Target, a response regulator receiver protein from Euryarchaeota: MLDANILIVEDEFIEAADLKKRLERLGYSVSGIVGTGEAAIQKAEELFPDLILMDIMLKGSMNGIQAADQIMEKSDIPVIYLTAYYDNDTLEKAKKTAPYGYIIKPYEDMGLRSAIEMAVYNHHNEQRLKNSAKVLKFSSEMLKEINR
Starting binder, a 93-residue minibinder: DEKKRKLASLFKRLQNLFFEFAEQYYDNEDFDDFEELLDEVEKTDEIFDLFDDIMSKFYKYILKNDDDDDDDFDDFAEEIEFDLAKVEKLIRR

Here is the predicted structure of the unmutated complex.
Amino acid sequence: MLDANILIVEDEFIEAADLKKRLERLGYSVSGIVGTGEAAIQKAEELFPDLILMDIMLKGSMNGIQAADQIMEKSDIPVIYLTAYYDNDTLEKAKKTAPYGYIIKPYEDMGLRSAIEMAVYNHHNEQRLKNSAKVLKFSSEMLKEINR
Amino acid sequence: DEKKRKLASLFKRLQNLFFEFAEQYYDNEDFDDFEELLDEVEKTDEIFDLFDDIMSKFYKYILKNDDDDDDDFDDFAEEIEFDLAKVEKLIRR
């Protein structure tokens, strides 16, 4: 059972509080709640959470997709999008950021747990694959030097 | 000369098994329940740990270079073959 530390990005206060309560009931820690994409970027760098739950539809000049794109570019933190509704254009834009999942509101606790665990699992394994590939490449170069 | 060929062969097998594992990982489907997810996480971590161990053994052997003792190489090769066979079984289930 993974004990993840989660940043919530949701501009609706009641929804954010409800989500926090659900996550804590499931055994996760909530490191912060922010309501804007700009704040999400700042807090991601400050808190370095294991996972970010990001509402696609945020008020302000930066929506959740734009915020997630910047966060994943700067930091290697997996993002799961939260959405109550989406059209095809919004979904296609979200897919281009290669998120670790989507959760459609309203949530159920086991749906939240499954999505979070899958995202953390996939992110962890992707990191291990990348690191192992680097080690194999380095070792291959060393063996070529020895064998000439 | 035979040691160099065997060493290269073992490393090539390691590379091939790693690529096979990586391909399976990218082909994985969503899991239907939480217990199945937890089981796969443990299995995948075991496979990664075994790869890490094998890669570390190669690295240590290559850097040791303090002797070309035939017994030392034979022990290394036997251990690597055992570990490669184990990871192969885990990957192919």
């Amino acid at each position: 059972m993974l004990d993840a530390n989660i940043l919530i990005v949701e501009d609706e206060f009641i929804e954010a509080a409800d989500l926090k309560k659900r996550l804590e009931r499931l055994g996760y820690s909530v490191s912060g709640i922010v309501g804007t994409g700009e704040a999400a970027i700042q807090k991601a760098e400050e808190l370095f959470p294991d996972l970010i739950l990001m509402d696609i539809m945020l008020k302000g000049s930066m929506n959740g997709i734009q915020a997630a794109d910047q966060i994943m570019e700067k930091s290697d933190i997996p993002v799961i999008y939260l959405t109550a509704y989406y059209d095809n254009d919004t979904l296609e834009k979200a897919k281009k950021t290669a998120p670790y999942g989507y959760i459609i509101k309203p949530y159920e606790d086991m749906g939240l747990r499954s999505a979070i665990e899958m995202a953390v699992y996939n992110h962890h394994n992707e990191q291990r694959l990348k690191n192992s590939a680097k080690v194999l490449k380095f070792s291959s170069e060393m063996l070529k030097e020895i064998n000439r | 000369d035979e040691k160099k060929r065997k060493l290269a062969s073992l490393f090539k097998r390691l590379q091939n098994l790693f690529f096979e594992f990586a391909e399976q990982y990218y082909d994985n489907e969503d899991f239907d329940d939480f217990e199945e997810l937890l089981d796969e996480v443990e299995k995948t971590d075991e496979i990664f740990d075994l790869f890490d161990d094998i890669m570390s053994k190669f690295y240590k052997y290559i850097l040791k270079n303090d002797d070309d003792d035939d017994d030392d190489f034979d022990d290394f090769a036997e251990e690597i073959e055992f570990d490669l066979a184990k990871v192969e079984k885990l990957i192919r289930r």

Receiver domains are the signal-receiving modules of two-component signalling systems. The site lies mostly on target helices, between S114 and R148, with Y100 in a nearby loop. Its middle is greasy: L129, A133, L136, M142, L143 and I146. Around this run polar and charged residues, among them E117, N122, N125, E126 and R128. The starting binder covers the site with its first two helices and the loop between them, while its third helix makes no listed contact. Helix 1 brings a row of largely hydrophobic residues, and helix 2 adds both hydrophobic side chains and acids that face the target's R128.

Every structure and every binding effect described here comes from a model's judgement of the interface; none is measured. Each round is compared with the incumbent, the best design up to that point.

## Round 1: Y25F, M55F, K64L, I80V

In helix 1, Y25 hydrogen-bonds to the side chain and backbone of the target's N122 and rests against N125 and L129. In helix 2, M55 packs against S132, V135 and L136. K64 and I80 have no steady contact with the target. Were the binder to take on all four swaps, the predicted result would be no real change in binding, so the incumbent stays. F25 keeps N125 and L129 but loses both hydrogen bonds, F55 loses L136, and Y59 lets go of M142. The greasy contacts that remain may offset these losses, though the four effects can't be separated.

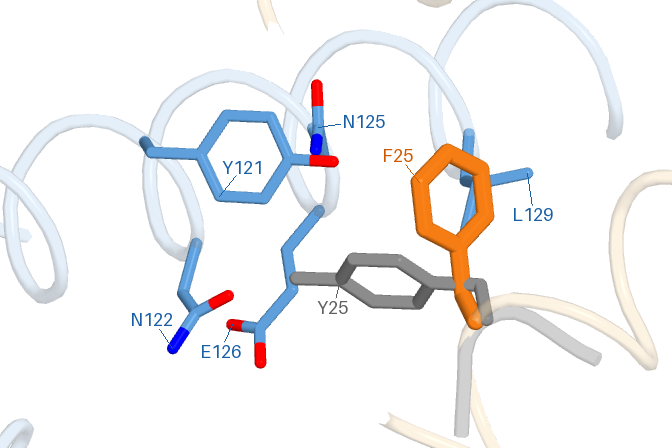
Y25F beside target residues Y121, N122, N125, E126 and L129, with the old side chain gray, the new one orange and the target blue. The close-ups each come from a single predicted structure, whose polar contacts are dashed; the text counts only contacts that most of the models share.

## Round 2: L63W

L63, in helix 2, makes only slight contact with the target's M142. Per the model, L63W probably impairs recognition of the target, and the incumbent stays. The model gives no reliable placement for the variant, so its contacts can't be read. Tryptophan's bulk may simply be hard to fit here.

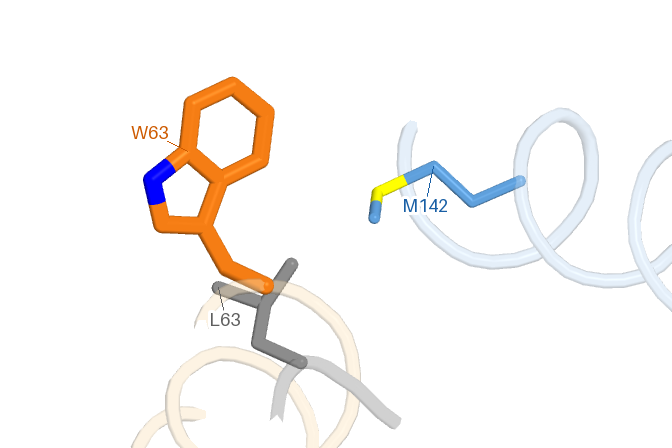
L63W near the target's M142.

## Round 3: F31L

F31 sits in the loop after helix 1 and packs against the target's M118. Following F31L, the target is predicted to be bound about as well as by the incumbent, which stays. L31 only grazes M118. The aromatic ring seems to contribute little at this spot.

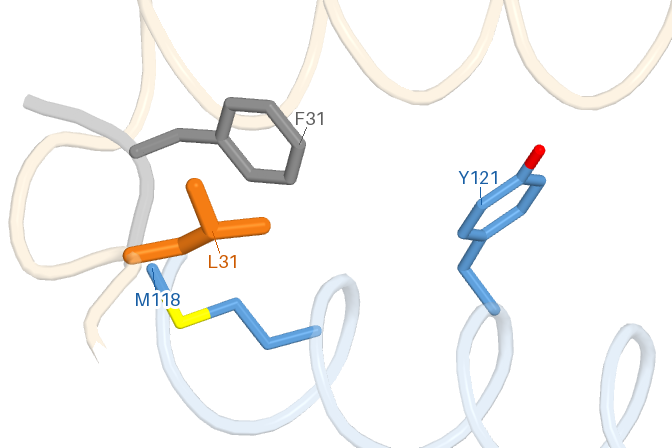
F31L beside target residues M118 and Y121.

## Round 4: F18L, F34Y, T44L, Y59M

F18, in helix 1, fills a greasy patch formed by the target's L129, S132, A133 and L136. F34, in the loop, packs on R113 and E117. In helix 2, T44 hydrogen-bonds to Y121 and Y59 packs on M142. Were the binder to take on these swaps, the predicted result would be a loss of binding, and the incumbent stays. No trustworthy pose shows the new contacts. Two aromatic rings and a polar group are lost together, which may weaken the fit, but no single swap can be blamed.

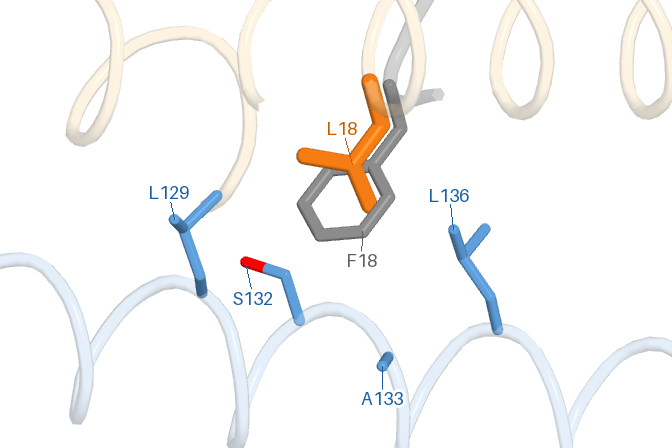
F18L beside target residues L129, S132, A133 and L136.

## Round 5: F11W

F11, in helix 1, packs against the target's L136, S139, S140 and L143. Per the model, F11W probably impairs recognition of the target severely, and the incumbent stays. The variant's pose is too uncertain to read. Since both side chains are aromatic, the larger size of tryptophan is the likelier problem.

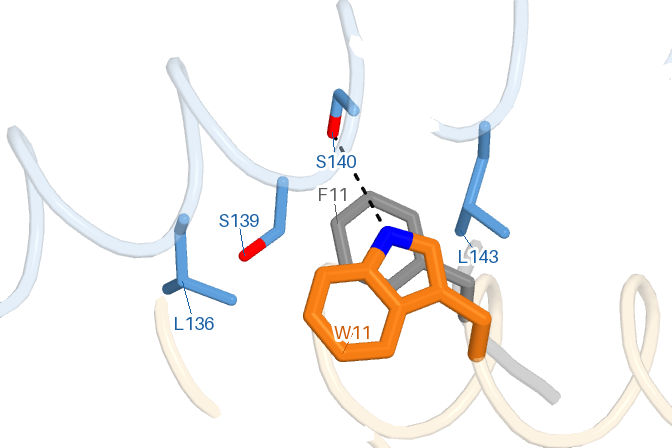
F11W beside target residues L136, S139, S140 and L143.

## Round 6: Q15R, Y25L, V41E, F48Y

In helix 1, Q15 lightly touches the target's L136 and S140, and Y25 has the N122 hydrogen bonds and the N125 and L129 packing described above. In helix 2, V41 packs on Y121, and F48 packs on N125, R128 and L129. Following these swaps, the target is predicted to be bound worse than by the incumbent, which stays. The pose can't be relied on. Two of the swaps put charge where there was none, which may cost some fit, but the round doesn't show which change matters.

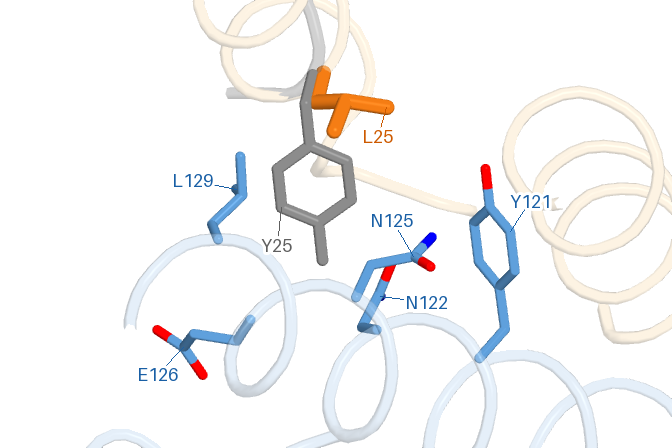
Y25L, laid onto the earlier design's pose, near target residues Y121, N122, N125, E126 and L129.

## Round 7: F21L

F21, in helix 1, packs on the target's L129. Were the binder to take on F21L, the predicted result would be a loss of binding, and the incumbent stays. The new contacts can't be read with confidence. Leucine is also greasy, so the loss may reflect the missing size and flat face of the ring.

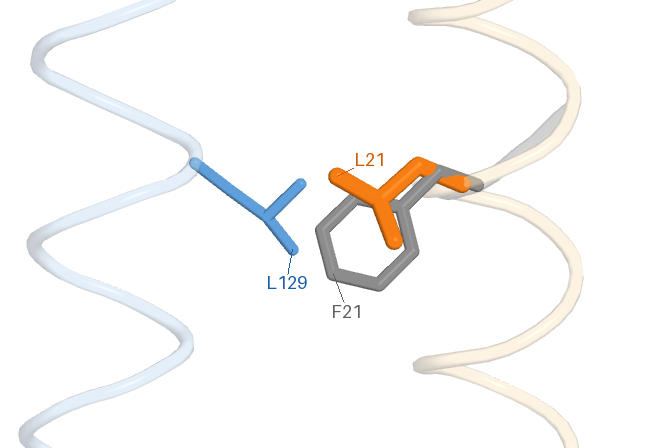
F21L beside the target's L129.

## Round 8: Y25V

Y25 still has its hydrogen bonds to the target's N122 and its packing on N125 and L129. Per the model, Y25V probably enhances recognition of the target, and the swap is carried forward. V25 gives up the hydrogen bonds but keeps N125 and L129, while the binder's N28 gains a hydrogen bond to N122. That new bond may make up for the lost ones.

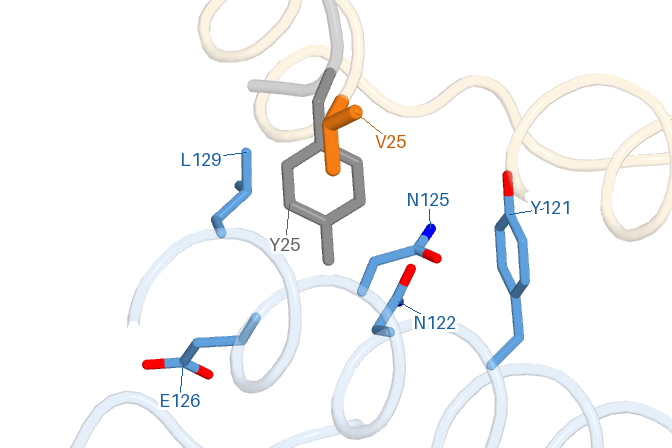
Y25V among target residues Y121, N122, N125, E126 and L129.

## Round 9: Y26R

Y26, next along helix 1, packs on the target's L129. Following Y26R, the target is predicted to be bound better than by the incumbent, and the swap is carried forward. R26 still lies against L129 and adds a salt bridge to E126, although I62 loses its contact with L143. The pairing of opposite charges is the likely gain.

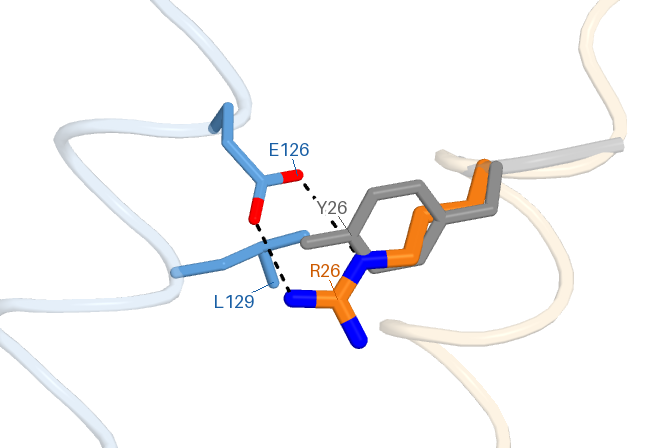
Y26R beside target residues E126 and L129.

## Round 10: F18L, N28Q, T44E, D49Q

F18 packs on the target's L129, S132, A133 and L136. N28, in the loop, and T44, in helix 2, each hydrogen-bond to Y121, and D49 forms a salt bridge with R128. Were the binder to take on these swaps, the predicted result would be a large loss of binding, and the incumbent stays. The whole pose shifts. L18 now meets only V135, and Q28 and Q49 have no steady contact, although E44 gains a hydrogen bond to H124 and a salt bridge with R128. The new charge pair evidently doesn't make up for the rest, but the causes can't be separated.

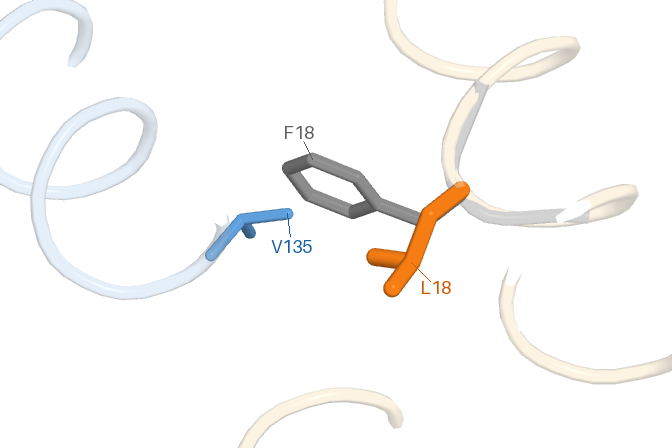
F18L near the target's V135, with the old binder laid onto the new pose.

## Round 11: F48N

F48, in helix 2, packs on the target's N125, R128 and L129. Per the model, F48N probably impairs recognition of the target severely, and the incumbent stays. N48 touches only R128, and R26 loses its packing on L129. A small polar side chain is probably a poor replacement for a large greasy ring.

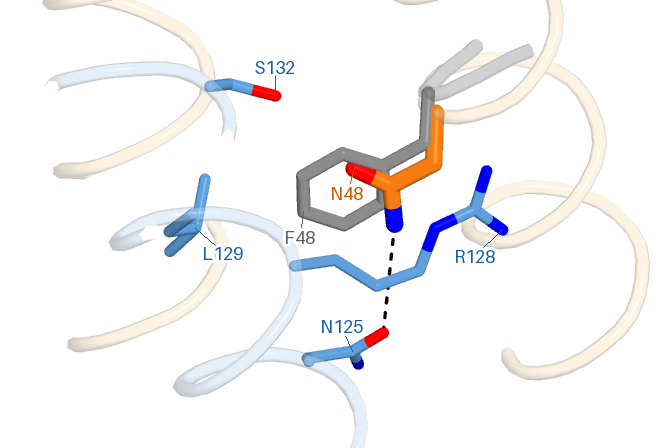
F48N beside target residues N125, R128, L129 and S132.

## Round 12: L14A, V25S, E40N, D52T

In helix 1, L14 packs on the target's L136 and V25 on N125 and L129. In helix 2, E40 lightly touches Y121 and D52 forms a salt bridge with R128. Following these swaps, the target is predicted to be bound far worse than by the incumbent, which stays. No dependable pose shows what replaces the old contacts. Greasy bulk and negative charge are both removed, either of which may hurt.

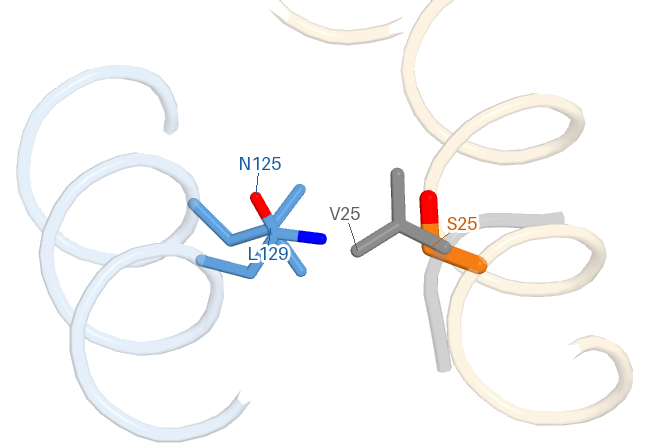
V25S beside target residues N125 and L129.

## Round 13: F34Y

F34 packs on the target's R113 and E117. Were the binder to take on F34Y, the predicted result would be no real change in binding, so the incumbent stays. Y34 keeps both contacts, as might be expected when the aromatic ring is retained.

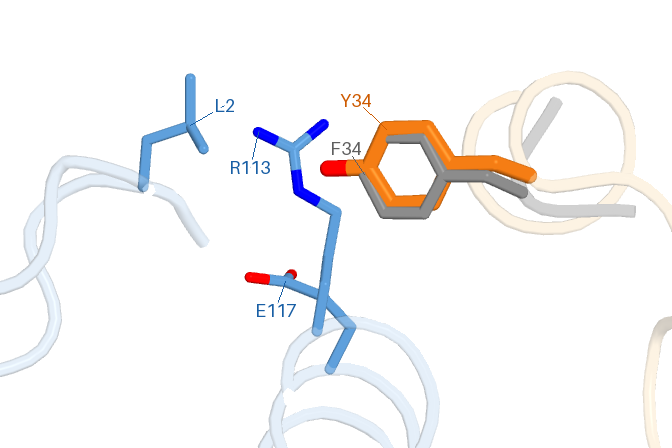
F34Y beside target residues L2, R113 and E117.

## Round 14: Q15E

Q15 lightly touches the target's L136 and S140. Per the model, Q15E probably leaves recognition of the target intact, and the incumbent stays. E15 packs on L136 but no longer reaches S140. With no charged partner among its contacts, the added charge probably has little to gain.

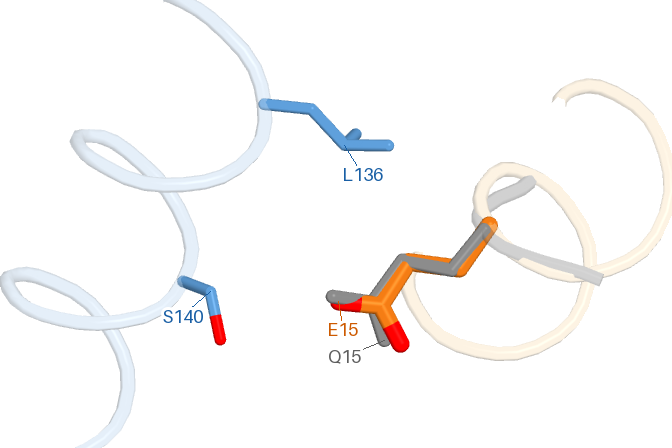
Q15E beside target residues L136 and S140.

## Round 15: E29R, L37F, V41N, I62F

E29, in the loop, lightly touches the target's M118. In helix 2, L37 packs on E117, M118 and Y121, V41 on Y121, and I62 on M142 and I146. Following these swaps, the target is predicted to be bound better than by the incumbent, and all four are carried forward. R29 packs on N122, hydrogen-bonds to it through its backbone and forms a salt bridge with E126. F37 keeps M118 and Y121, N41 keeps Y121 and adds a hydrogen bond to N125, and F62 now also reaches S139 and L143. Some contacts elsewhere are lost, including T44's hydrogen bond to Y121. Added charge pairing and greasy surface may both help, but credit can't be divided among the four.

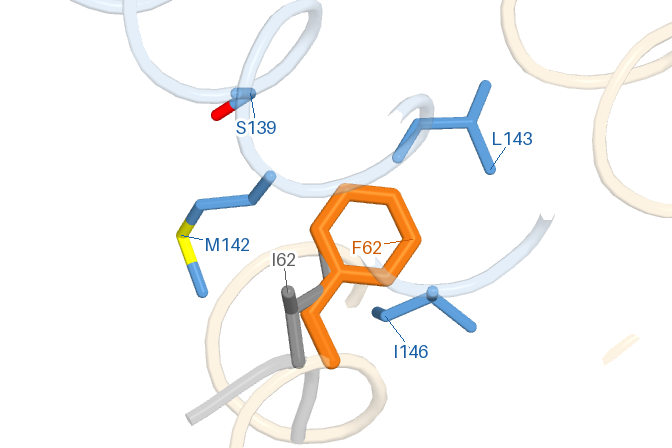
I62F beside target residues S139, M142, L143 and I146.

## Round 16: A22F, F31V, F37L, F48M

A22, in helix 1, packs on the target's L129, and F31 lightly touches M118. F37 packs on M118 and Y121, and F48 on N125, R128 and L129. Were the binder to take on these swaps, the predicted result would be a large loss of binding, and the incumbent stays. The pose is too uncertain to show new contacts. One small residue becomes bulky while three rings disappear, so a poorer fit is plausible, with no single cause identified.

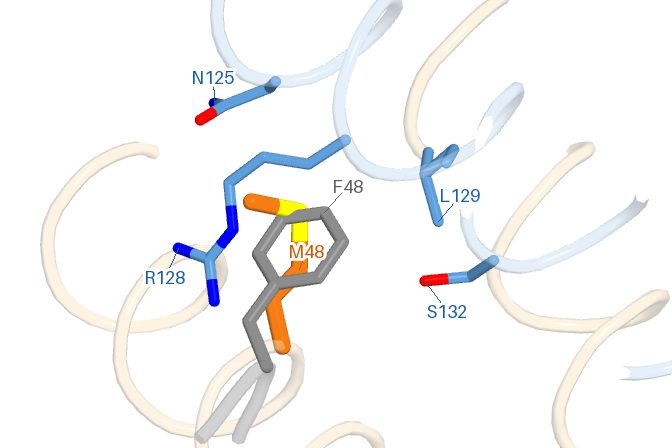
F48M beside target residues N125, R128, L129 and S132.

## Round 17: L14E

L14 packs on the target's L136. Per the model, L14E probably leaves recognition of the target intact, and the incumbent stays. E14 still packs on L136. F37 gains contact with N122, while K4 loses its backbone hydrogen bond to N147. The retained packing may explain why the charge is tolerated.

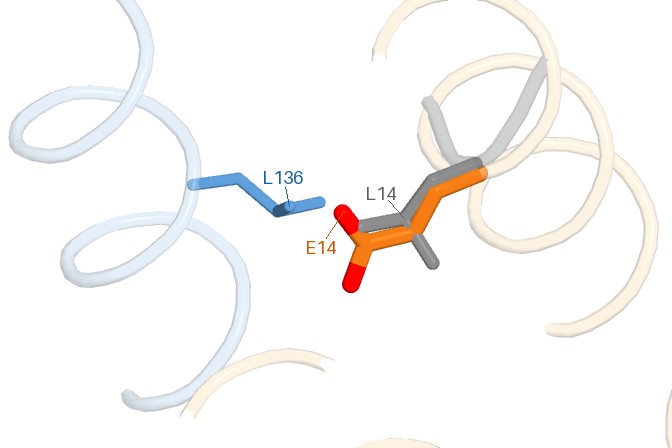
L14E beside the target's L136.

## Round 18: L14D, F34H, D45E, Y59F

L14 packs on the target's L136, F34 on S114, E117 and M118, and Y59 on F138 and M142, while D45 lightly touches N125 and R128. Following these swaps, the target is predicted to be bound about as well as by the incumbent, which stays. D14 and E45 make only slight contact, with L136 and R128 respectively. H34 packs on S114 and E117 and hydrogen-bonds to both, and F59 keeps both of its partners. The new polar contacts may offset the weaker packing.

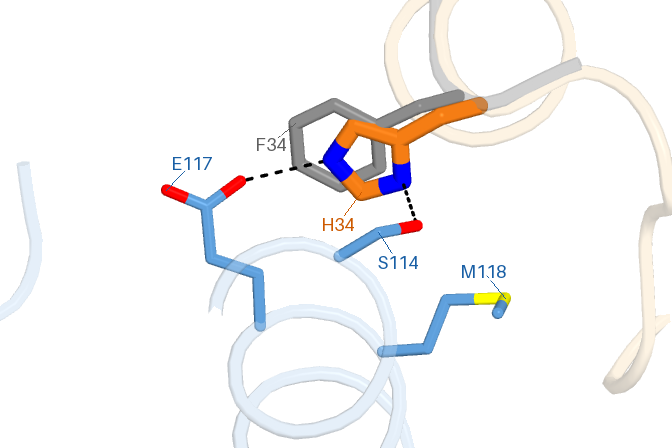
F34H beside target residues S114, E117 and M118.

## The final design

The incumbent after Round 15 is the best design overall. It carries Y25V, Y26R, E29R, L37F, V41N and I62F, and is predicted to bind far better than the start.

Final binder: DEKKRKLASLFKRLQNLFFEFAEQVRDNRDFDDFEEFLDENEKTDEIFDLFDDIMSKFYKYFLKNDDDDDDDFDDFAEEIEFDLAKVEKLIRR

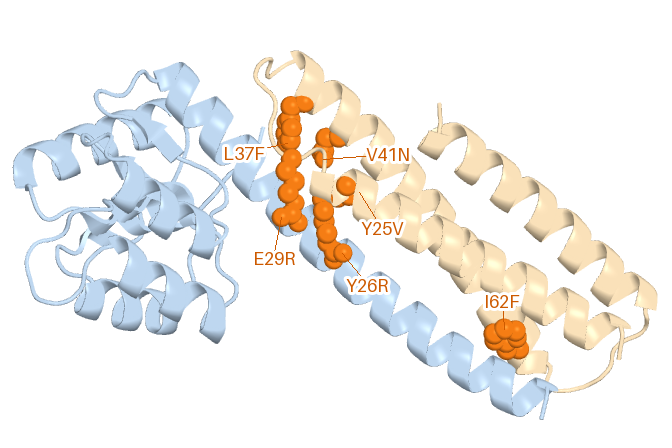
The final complex, with the target pale blue, the binder pale orange and the side chains that differ from the start shown as orange spheres.

## What this target favors

The predictions favor a greasy, well-fitted core against the target's L129, L136 and L143. Phenylalanine is the safest choice at positions 11, 21 and 48: F11W, F21L and F48N each lose when tried alone. F18 probably belongs with them, though F18L appears only in losing groups. Position 25 favors a compact greasy valine, and its original hydrogen bonds look dispensable.

Beside this core, the target's E126 favors positive charge. R26 is supported by a swap made alone; R29 arrives with F37, N41 and F62, so their separate worth is unknown. Facing the target's R128, D49 and D52 are sensible to keep, although they are replaced only in losing groups.

The edges are more forgiving. Position 34 accepts phenylalanine or tyrosine, and histidine in a mixed group. Position 15 accepts glutamate, as does position 14 despite its contact with L136, and F31L costs little in the starting design. What the predictions advise against is tryptophan at positions 11 and 63, a small polar residue at 48, and trading several core contacts at once for new polar ones.